Minibinder variants against the Fic protein of Desulfovibrionaceae

Target, the filamentation induced by cAMP protein Fic: MPINPKEREKAIFIAKKNLASLVYDFQTLEGMPFTLPEVQTYLQGITVGGHKVEDEEKLKQQALAWKYLISLIEHNKFNFSKSVACDLQKIVAKDEALNPGEFRDGQVWIRGTGYVPPQHDGLDEKFEGLCLRIQRIKNNFEKGVIASLDMARNQYFYDGNKRTGLLMMNGIFISNGLMPFSVPSKSVLAYNTKMLDFYATGNEKTMFEFFEKEYAKEYPGFSVDMIGYTWKEK

Starting binder, 80 residues: MSRRQIKRLYLRAFEKALNELAKELIKKKVKDEKAIKKAFRDFWKEKEKELSKVYSPEELKELKKDYEESLVLKVKKKLQ

Predicted starting complex, target first:
Amino acid sequence: MPINPKEREKAIFIAKKNLASLVYDFQTLEGMPFTLPEVQTYLQGITVGGHKVEDEEKLKQQALAWKYLISLIEHNKFNFSKSVACDLQKIVAKDEALNPGEFRDGQVWIRGTGYVPPQHDGLDEKFEGLCLRIQRIKNNFEKGVIASLDMARNQYFYDGNKRTGLLMMNGIFISNGLMPFSVPSKSVLAYNTKMLDFYATGNEKTMFEFFEKEYAKEYPGFSVDMIGYTWKEK
Amino acid sequence: MSRRQIKRLYLRAFEKALNELAKELIKKKVKDEKAIKKAFRDFWKEKEKELSKVYSPEELKELKKDYEESLVLKVKKKLQ
């Protein structure tokens, strides 16, 4: 489907306008202690006291990752590729991940689940499979959500998998004229609880319904049922 | 390396060792949850000293809880 330039430009404008809220939600998802006013103050270039240096650096990296994503979209350089995913992860998890900007070269565990992510030597094949899968999905909301879920569950990186997946989701959204989305701070517990089930089972239904419900709360009138979900084909 | 990256390095070594424990429990067909937990707690005593070099006592408490649960779930599911 051709991109409507007006809808894309509106989505970019909204992402820039709401940058503080997007960064705030990211840091809340990561269990960080900043308040929304503190994030707003940070984005204005004003030092925010009372926090550990490492937390301030992590907040900076999340803000930089969002800014980089928006810049890629503005310059028509966003695409759903390993290189874009790695570039985003390198920024968002710069001082957290081993081997930032690269797929992991060792085993990882997801705490609180018995699910075992793929062996590292299979990750390129898994990501290629994801790219092929999202090419076949017609609905751009579904594309973005499925991408974020796959990236979180396969754990392509040593760290930053959820954030990188959500950034890639927003790359798909904004590039296609959909409004930007982050997990609202009030919904983090529900997100994490439902993700544990998703890790264990691989069943995407509950998480897709979570994203649809939260997106519709943010943007009244939104509905994916009018387009149809690929996974809802009975 | 940053402090968080150093922590992740220690955690990688821990997770590698934990994966070997899981493989051994599965090979021996240890199905009893209490036995799995005991094996984990003995393993934890060996590894806690290394992790404490980079993790606080509060962080260690949460790591212990989360990985114990993960090991129990992994072994029980594999042996079903």

The site is built largely from target loop residues, running from A97 to V116 and including Y158, with helical residues such as E54, K58, K94, D95 and E96 at one end. In the starting design, the beginning of binder helix 1 faces this charged end. The later turns of helix 1, together with helix 3, meet the target loop that carries W109 and R111. All mutations are in the binder.

Nothing here is measured: the structures are predictions, and each change in binding reflects how a structure prediction model scores that variant's interface.

Variant 1. Q5M+N19Y+D66T ranks far worse than the starting design, which remains the current lead. The model cannot place this variant reliably, so only the old contacts can be read. Binder Q5, in helix 1, hydrogen bonds to the backbone of target K94 and A97, which methionine's side chain cannot do. Binder D66, in helix 3, forms a salt bridge with target R111, for which threonine lacks the charge. Binder N19 only grazes target W109, and tyrosine adds considerable bulk there. Any of the three could be responsible.

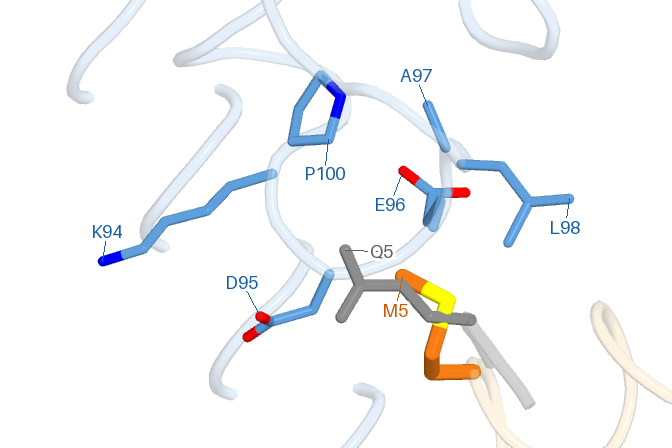
Q5M near target K94, D95, E96 and A97, with the old side chain in gray, the new one in orange and target residues in blue. Dashes in these pictures mark polar contacts in a single prediction; a bond that most other predictions lack is treated as absent in the text.

Variant 2. Q5E+L63M+S70A is expected to be a much weaker binder, and no dependable pose emerges. In the current lead, helix 3 residue S70 hydrogen bonds to the backbone of target I110, G112 and T113, and alanine removes its hydroxyl. Q5E brings an acid up to target D95 and E96, while L63M changes the shape of a side chain resting on target R111. Their effects cannot be separated here.

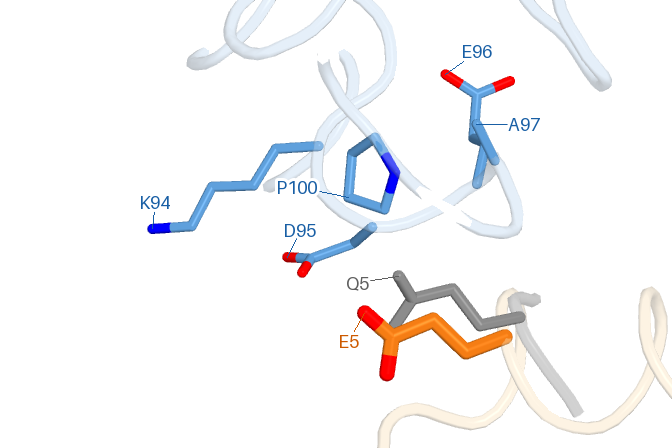
Q5E near target K94, D95, E96 and A97, with the variant laid onto the earlier design's pose.

Variant 3. N19T is predicted to be helpful and becomes the current lead. Where asparagine in helix 1 hardly reached target W109, threonine hydrogen bonds to it. One turn away, binder E15 gains a hydrogen bond to the backbone of the same tryptophan. The short, branched side chain probably holds its hydroxyl in a useful position and lets this part of the helix settle against the loop. All following variants are built on a design carrying T19.

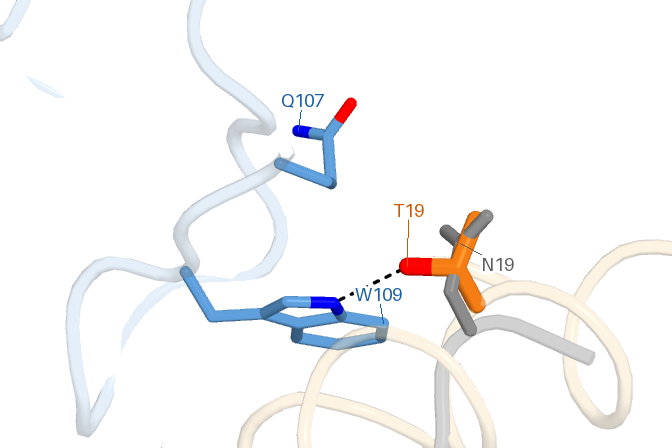
N19T beside target Q107 and W109.

Variant 4. With Q5E alone, the modelled interaction gets much weaker. Glutamate still lies against target D95 and E96, but the hydrogen bonds to the backbone of target K94 and A97 are gone, and its negative charge sits close to that of D95. A new hydrogen bond from binder R12 to target Y158 does not compensate. The two side chains are nearly the same shape, so the likely cause is the exchange of a neutral hydrogen bond donor for an acid in acidic surroundings. This mutation may be enough to account for variant 2.

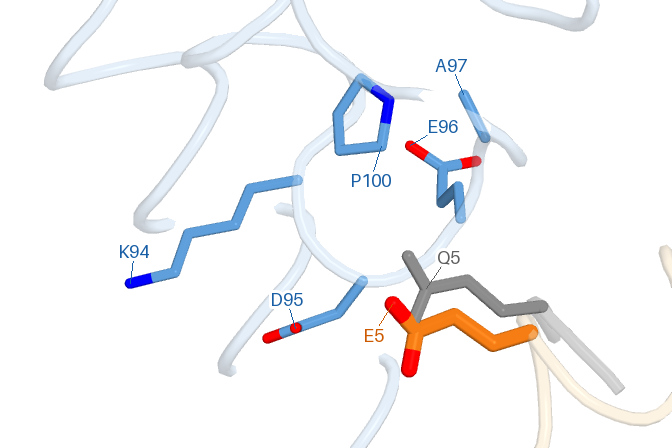
Q5E among target K94, D95, E96, A97 and P100.

Variant 5. E15R+A22G+L63F is far inferior by the score, and the model finds no convincing placement for it. In the current lead, binder E15 lies against target V108 and W109 and hydrogen bonds with W109, binder A22 touches W109, and binder L63 rests on target R111. The variant reverses the charge of the first, removes the methyl group of the second and enlarges the third. Glycine also tends to destabilize a helix. Which change matters most is unresolved.

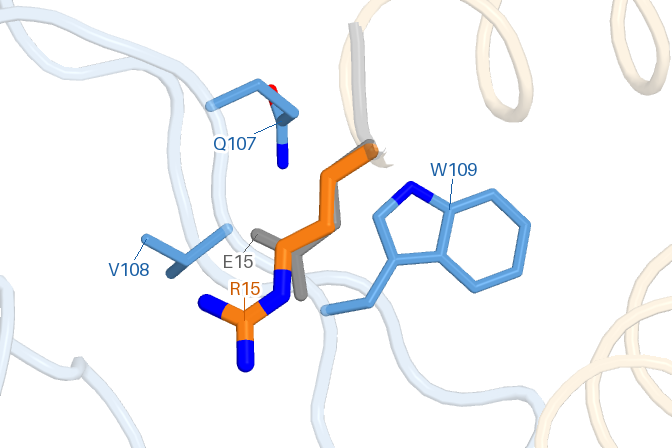
E15R near target Q107, V108 and W109, with the variant laid onto the earlier design's pose.

Variant 6. R3K+T19R+L63W ranks much worse, again without a trustworthy pose. Binder R3 only brushes target E54 in the current lead, and lysine preserves its charge, so the other two mutations are the likelier causes. T19R replaces the small hydroxyl bonded to target W109 with a long cation, and L63W puts a large ring system beside target R111. Crowding at either position is plausible but unproven.

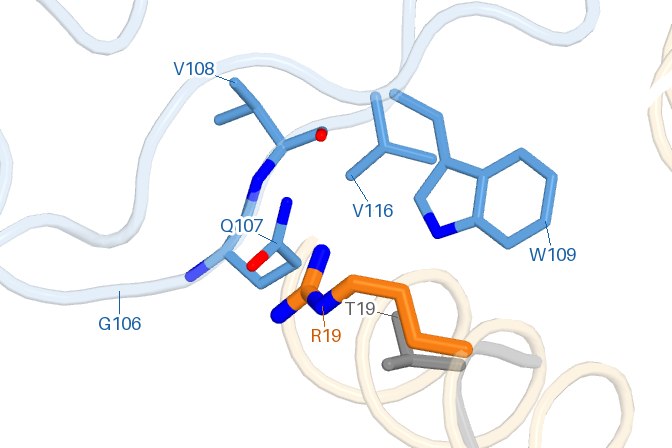
T19R near target Q107, V108, W109 and V116, with the variant laid onto the earlier design's pose.

Variant 7. L63D is predicted to be harmful, though less so than the earlier losses. The aspartate forms a salt bridge with target R111, but the leucine's packing against that residue disappears, as does the existing bridge from binder D66. The arginine therefore changes partners without gaining one. It seems better served by a nonpolar neighbor and a single acid than by two competing acids.

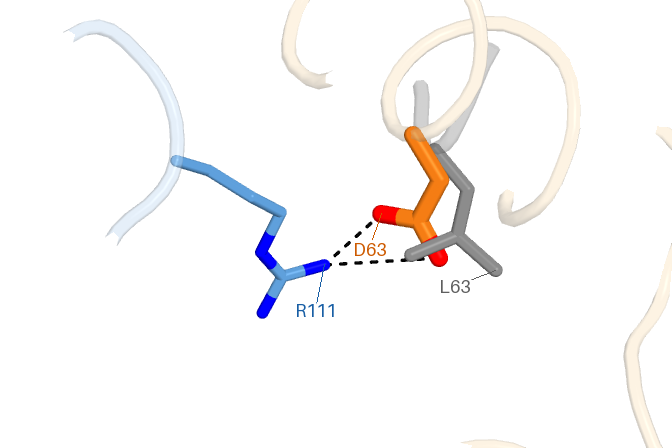
L63D next to target R111.

Variant 8. E62D+D66N+Y67H, all in helix 3, is expected to bind far more weakly. Binder position 62 loses a marginal contact with target R111. N66 still touches R111 but cannot form the salt bridge. Binder Y67 lay against both W109 and R111 of the target, whereas histidine scarcely reaches W109. The packing of binder A22 and L63 is also lost, along with the hydrogen bond from binder S70 to target I110. The hold on this loop appears to loosen broadly, with no single mutation identifiable as the cause.

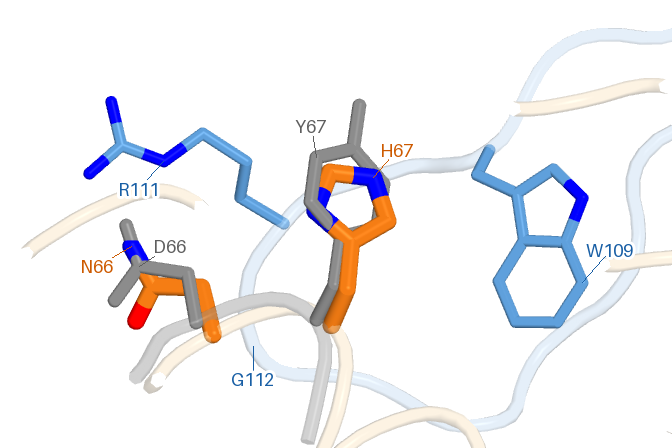
D66N and Y67H near target W109, R111 and G112.

Variant 9. S70Q makes the modelled interaction much weaker. Glutamine touches target W109 and R111 but makes none of serine's hydrogen bonds to the backbone of target I110, G112 and T113. Helix 1 is affected too: binder R8 loses its bond to the backbone of target Y158, and binder E15 loses some of its contact with target V108 and W109. Polarity alone is evidently not enough at position 70. The loop probably has room only for a short side chain, and a longer one shifts the binder.

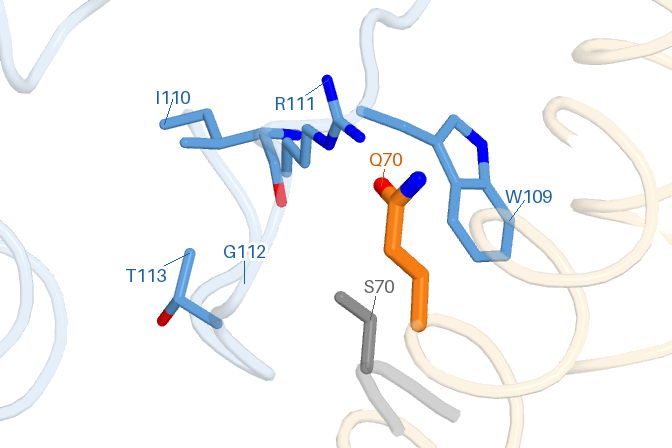
S70Q beside the target loop from W109 to T113.

Variant 10. E15Q ranks far below the current lead. Glutamine keeps the packing on target V108 and W109, and the binder's own backbone still bonds to W109, but the side chain's hydrogen bond to the W109 backbone is lost. Binder R12 gains a bond to target Y158. Turning a carboxylate into an amide may spoil the geometry for accepting a bond from the loop, although so small a change in contacts does not fully explain so large a drop.

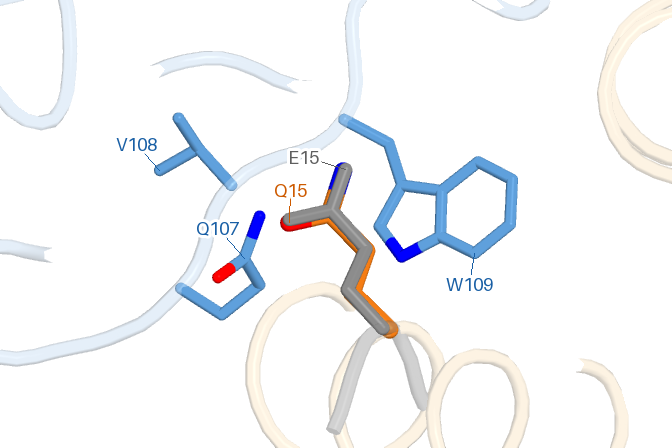
E15Q beside target Q107, V108 and W109.

Variant 11. Q5E+E15M+S70A is predicted to be very harmful, and its pose is too uncertain to interpret. All three mutations remove side chain groups that hydrogen bond to the target backbone in the current lead: at K94 and A97, at W109, and at I110, G112 and T113. Since Q5E causes a large drop by itself, this variant says little about the other two.

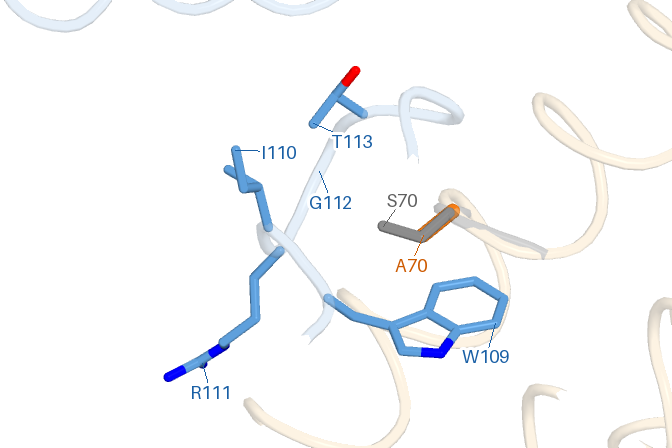
S70A near target W109, I110, R111, G112 and T113, with the variant laid onto the earlier design's pose.

Variant 12. By the score, R4N+Q5S+A22V is greatly inferior. Binder R4 spanned target E54, K58 and E96 and formed a salt bridge with D55, while asparagine reaches only E96. S5 bonds to the backbone of target D95 in place of K94 and A97. V22 still touches target W109, but binder E15 and S70 each lose a bond to that loop, and binder K74 picks one up to the backbone of target Y115. Shorter side chains at the start of helix 1, or extra bulk at position 22, may shift how the binder sits.

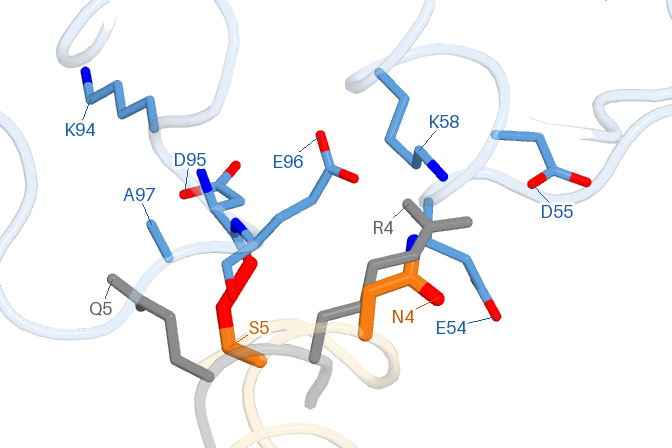
R4N and Q5S near target E54, D55, K58, K94, D95, E96 and A97.

Variant 13. Y67H alone is expected to be a much weaker binder, and the model no longer settles on a pose. Tyrosine's ring lies against both W109 and R111 of the target, a natural setting for an aromatic side chain. The smaller, more polar histidine probably cannot cover both, as the structure of variant 8 also suggests. That variant's drop could have come from this mutation alone.

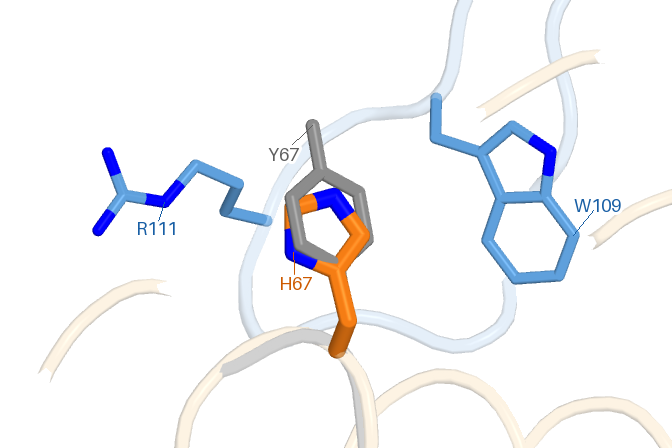
Y67H near target W109 and R111, with the variant laid onto the earlier design's pose.

Variant 14. R4M+E68K+K74H ranks better and takes over as the current lead. M4 gives up arginine's salt bridge with target D55 and its bond to the E54 backbone, but it packs against target E54, K58, D95 and E96 and no longer puts a positive charge beside K58. Unlike the asparagine of variant 12, it retains broad reach. H74 keeps lysine's contacts with target W109, G114 and V116 and adds a hydrogen bond to the G114 backbone. Position 68 has no lasting target contact before or after.

Elsewhere, binder R8 now packs on target Y158, binder E69 touches target G112, and the backbones of binder D66 and target G112 form a hydrogen bond. Binder E15 loses the bond made by its own backbone but keeps that of its side chain. Both M4 and H74 offer plausible explanations for the gain, and all three mutations are carried forward without any being tested alone.

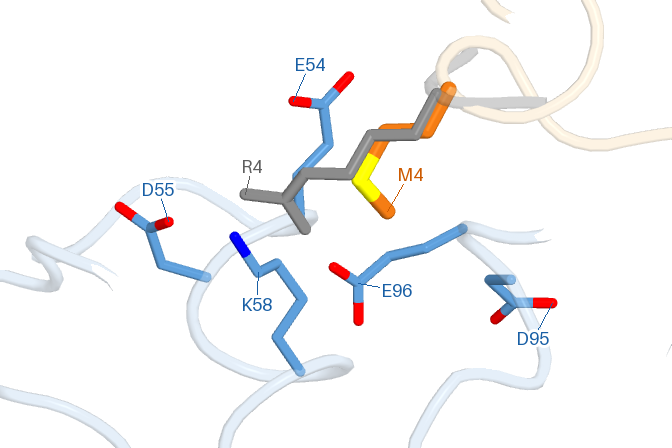
R4M among target E54, D55, K58, D95 and E96.

Variant 15. E15Y+E62R+E69K is predicted to be harmless but brings no gain, so the current lead stays. Like glutamate, Y15 packs on target V108 and W109 and hydrogen bonds to the W109 backbone. Set beside variant 10, this suggests that the bond matters more than the negative charge, though the background differs. R62 brings a like charge near target R111, and K69 still touches target G112. Binder R8 trades its contacts with target Y158 for a salt bridge with D159. Small gains and losses may cancel.

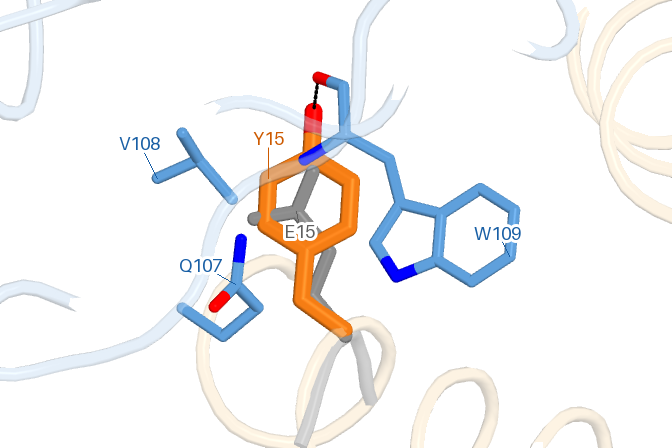
E15Y beside target Q107, V108 and W109.

Variant 16. R12S+D66E+E69L leaves the modelled interaction about the same and is not kept. Serine loses the salt bridge from binder R12 to target D105 and only skims target L98 and Y158. E66 preserves the bridge to target R111 and the backbone bond to G112, and L69 still touches G112. Binder Q5 gains a backbone bond with target D95, while binder R8 stops packing on Y158. Either acid appears to serve at position 66, and the contacts of R12 look dispensable unless the other changes offset their loss.

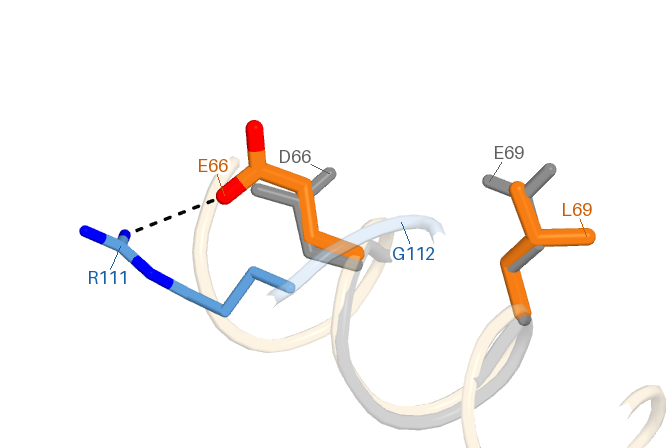
D66E and E69L near target R111 and G112.

Variant 17. R12N ranks about level with the current lead, which is retained. Asparagine keeps the packing on target L98 and Y158 and gives up the salt bridge with D105. As a single mutation, it supports the inference that this bridge adds little, perhaps because water competes well for both charges.

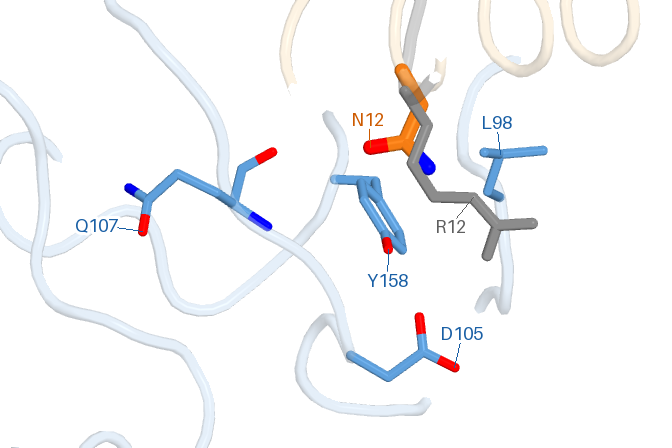
R12N near target L98, D105, Q107 and Y158.

The best design overall is variant 14, which differs from the start by R4M+N19T+E68K+K74H. It ranks far better than the starting design, and its interface is predicted with confidence.

Final binder: MSRMQIKRLYLRAFEKALTELAKELIKKKVKDEKAIKKAFRDFWKEKEKELSKVYSPEELKELKKDYKESLVLHVKKKLQ

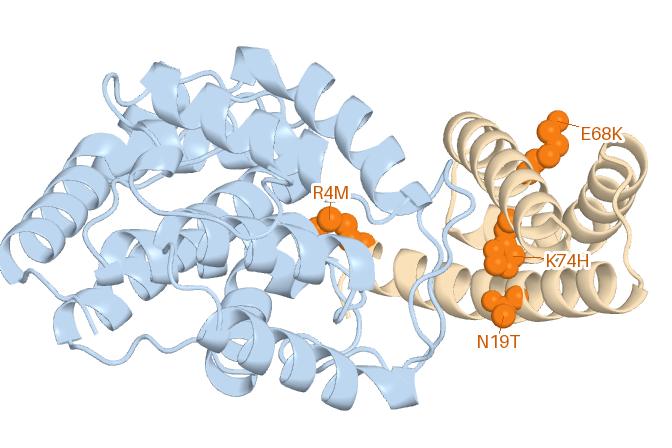
The whole final complex, with the target in pale blue, the binder in pale orange and the side chains that differ from the start as orange spheres.

The predictions favor a binder that surrounds target W109 and hydrogen bonds to the exposed backbone of its loop. In helix 3, that means a tyrosine-sized aromatic at position 67 against target W109 and R111, and a small hydroxyl at 70 for the backbone of I110, G112 and T113. Target R111 is best met by leucine at 63 and an acid at 66. In helix 1, the predictions favor threonine at 19 and a side chain at 15 that bonds to the W109 backbone, as glutamate and tyrosine do.

At the charged end of the site, the preferred residue at binder position 5 is glutamine, a neutral donor that reaches the backbone of target K94 and A97. Methionine at 4 and histidine at 74 are favored as part of a set with K68. Binder positions 12, 62 and 69 appear tolerant. The changes to avoid are glutamate at 5, glutamine at 15 or 70, histidine at 67 and aspartate at 63. Across this site, the predictions tend to reward close fit and hydrogen bonds to the target backbone more than additional charge pairs.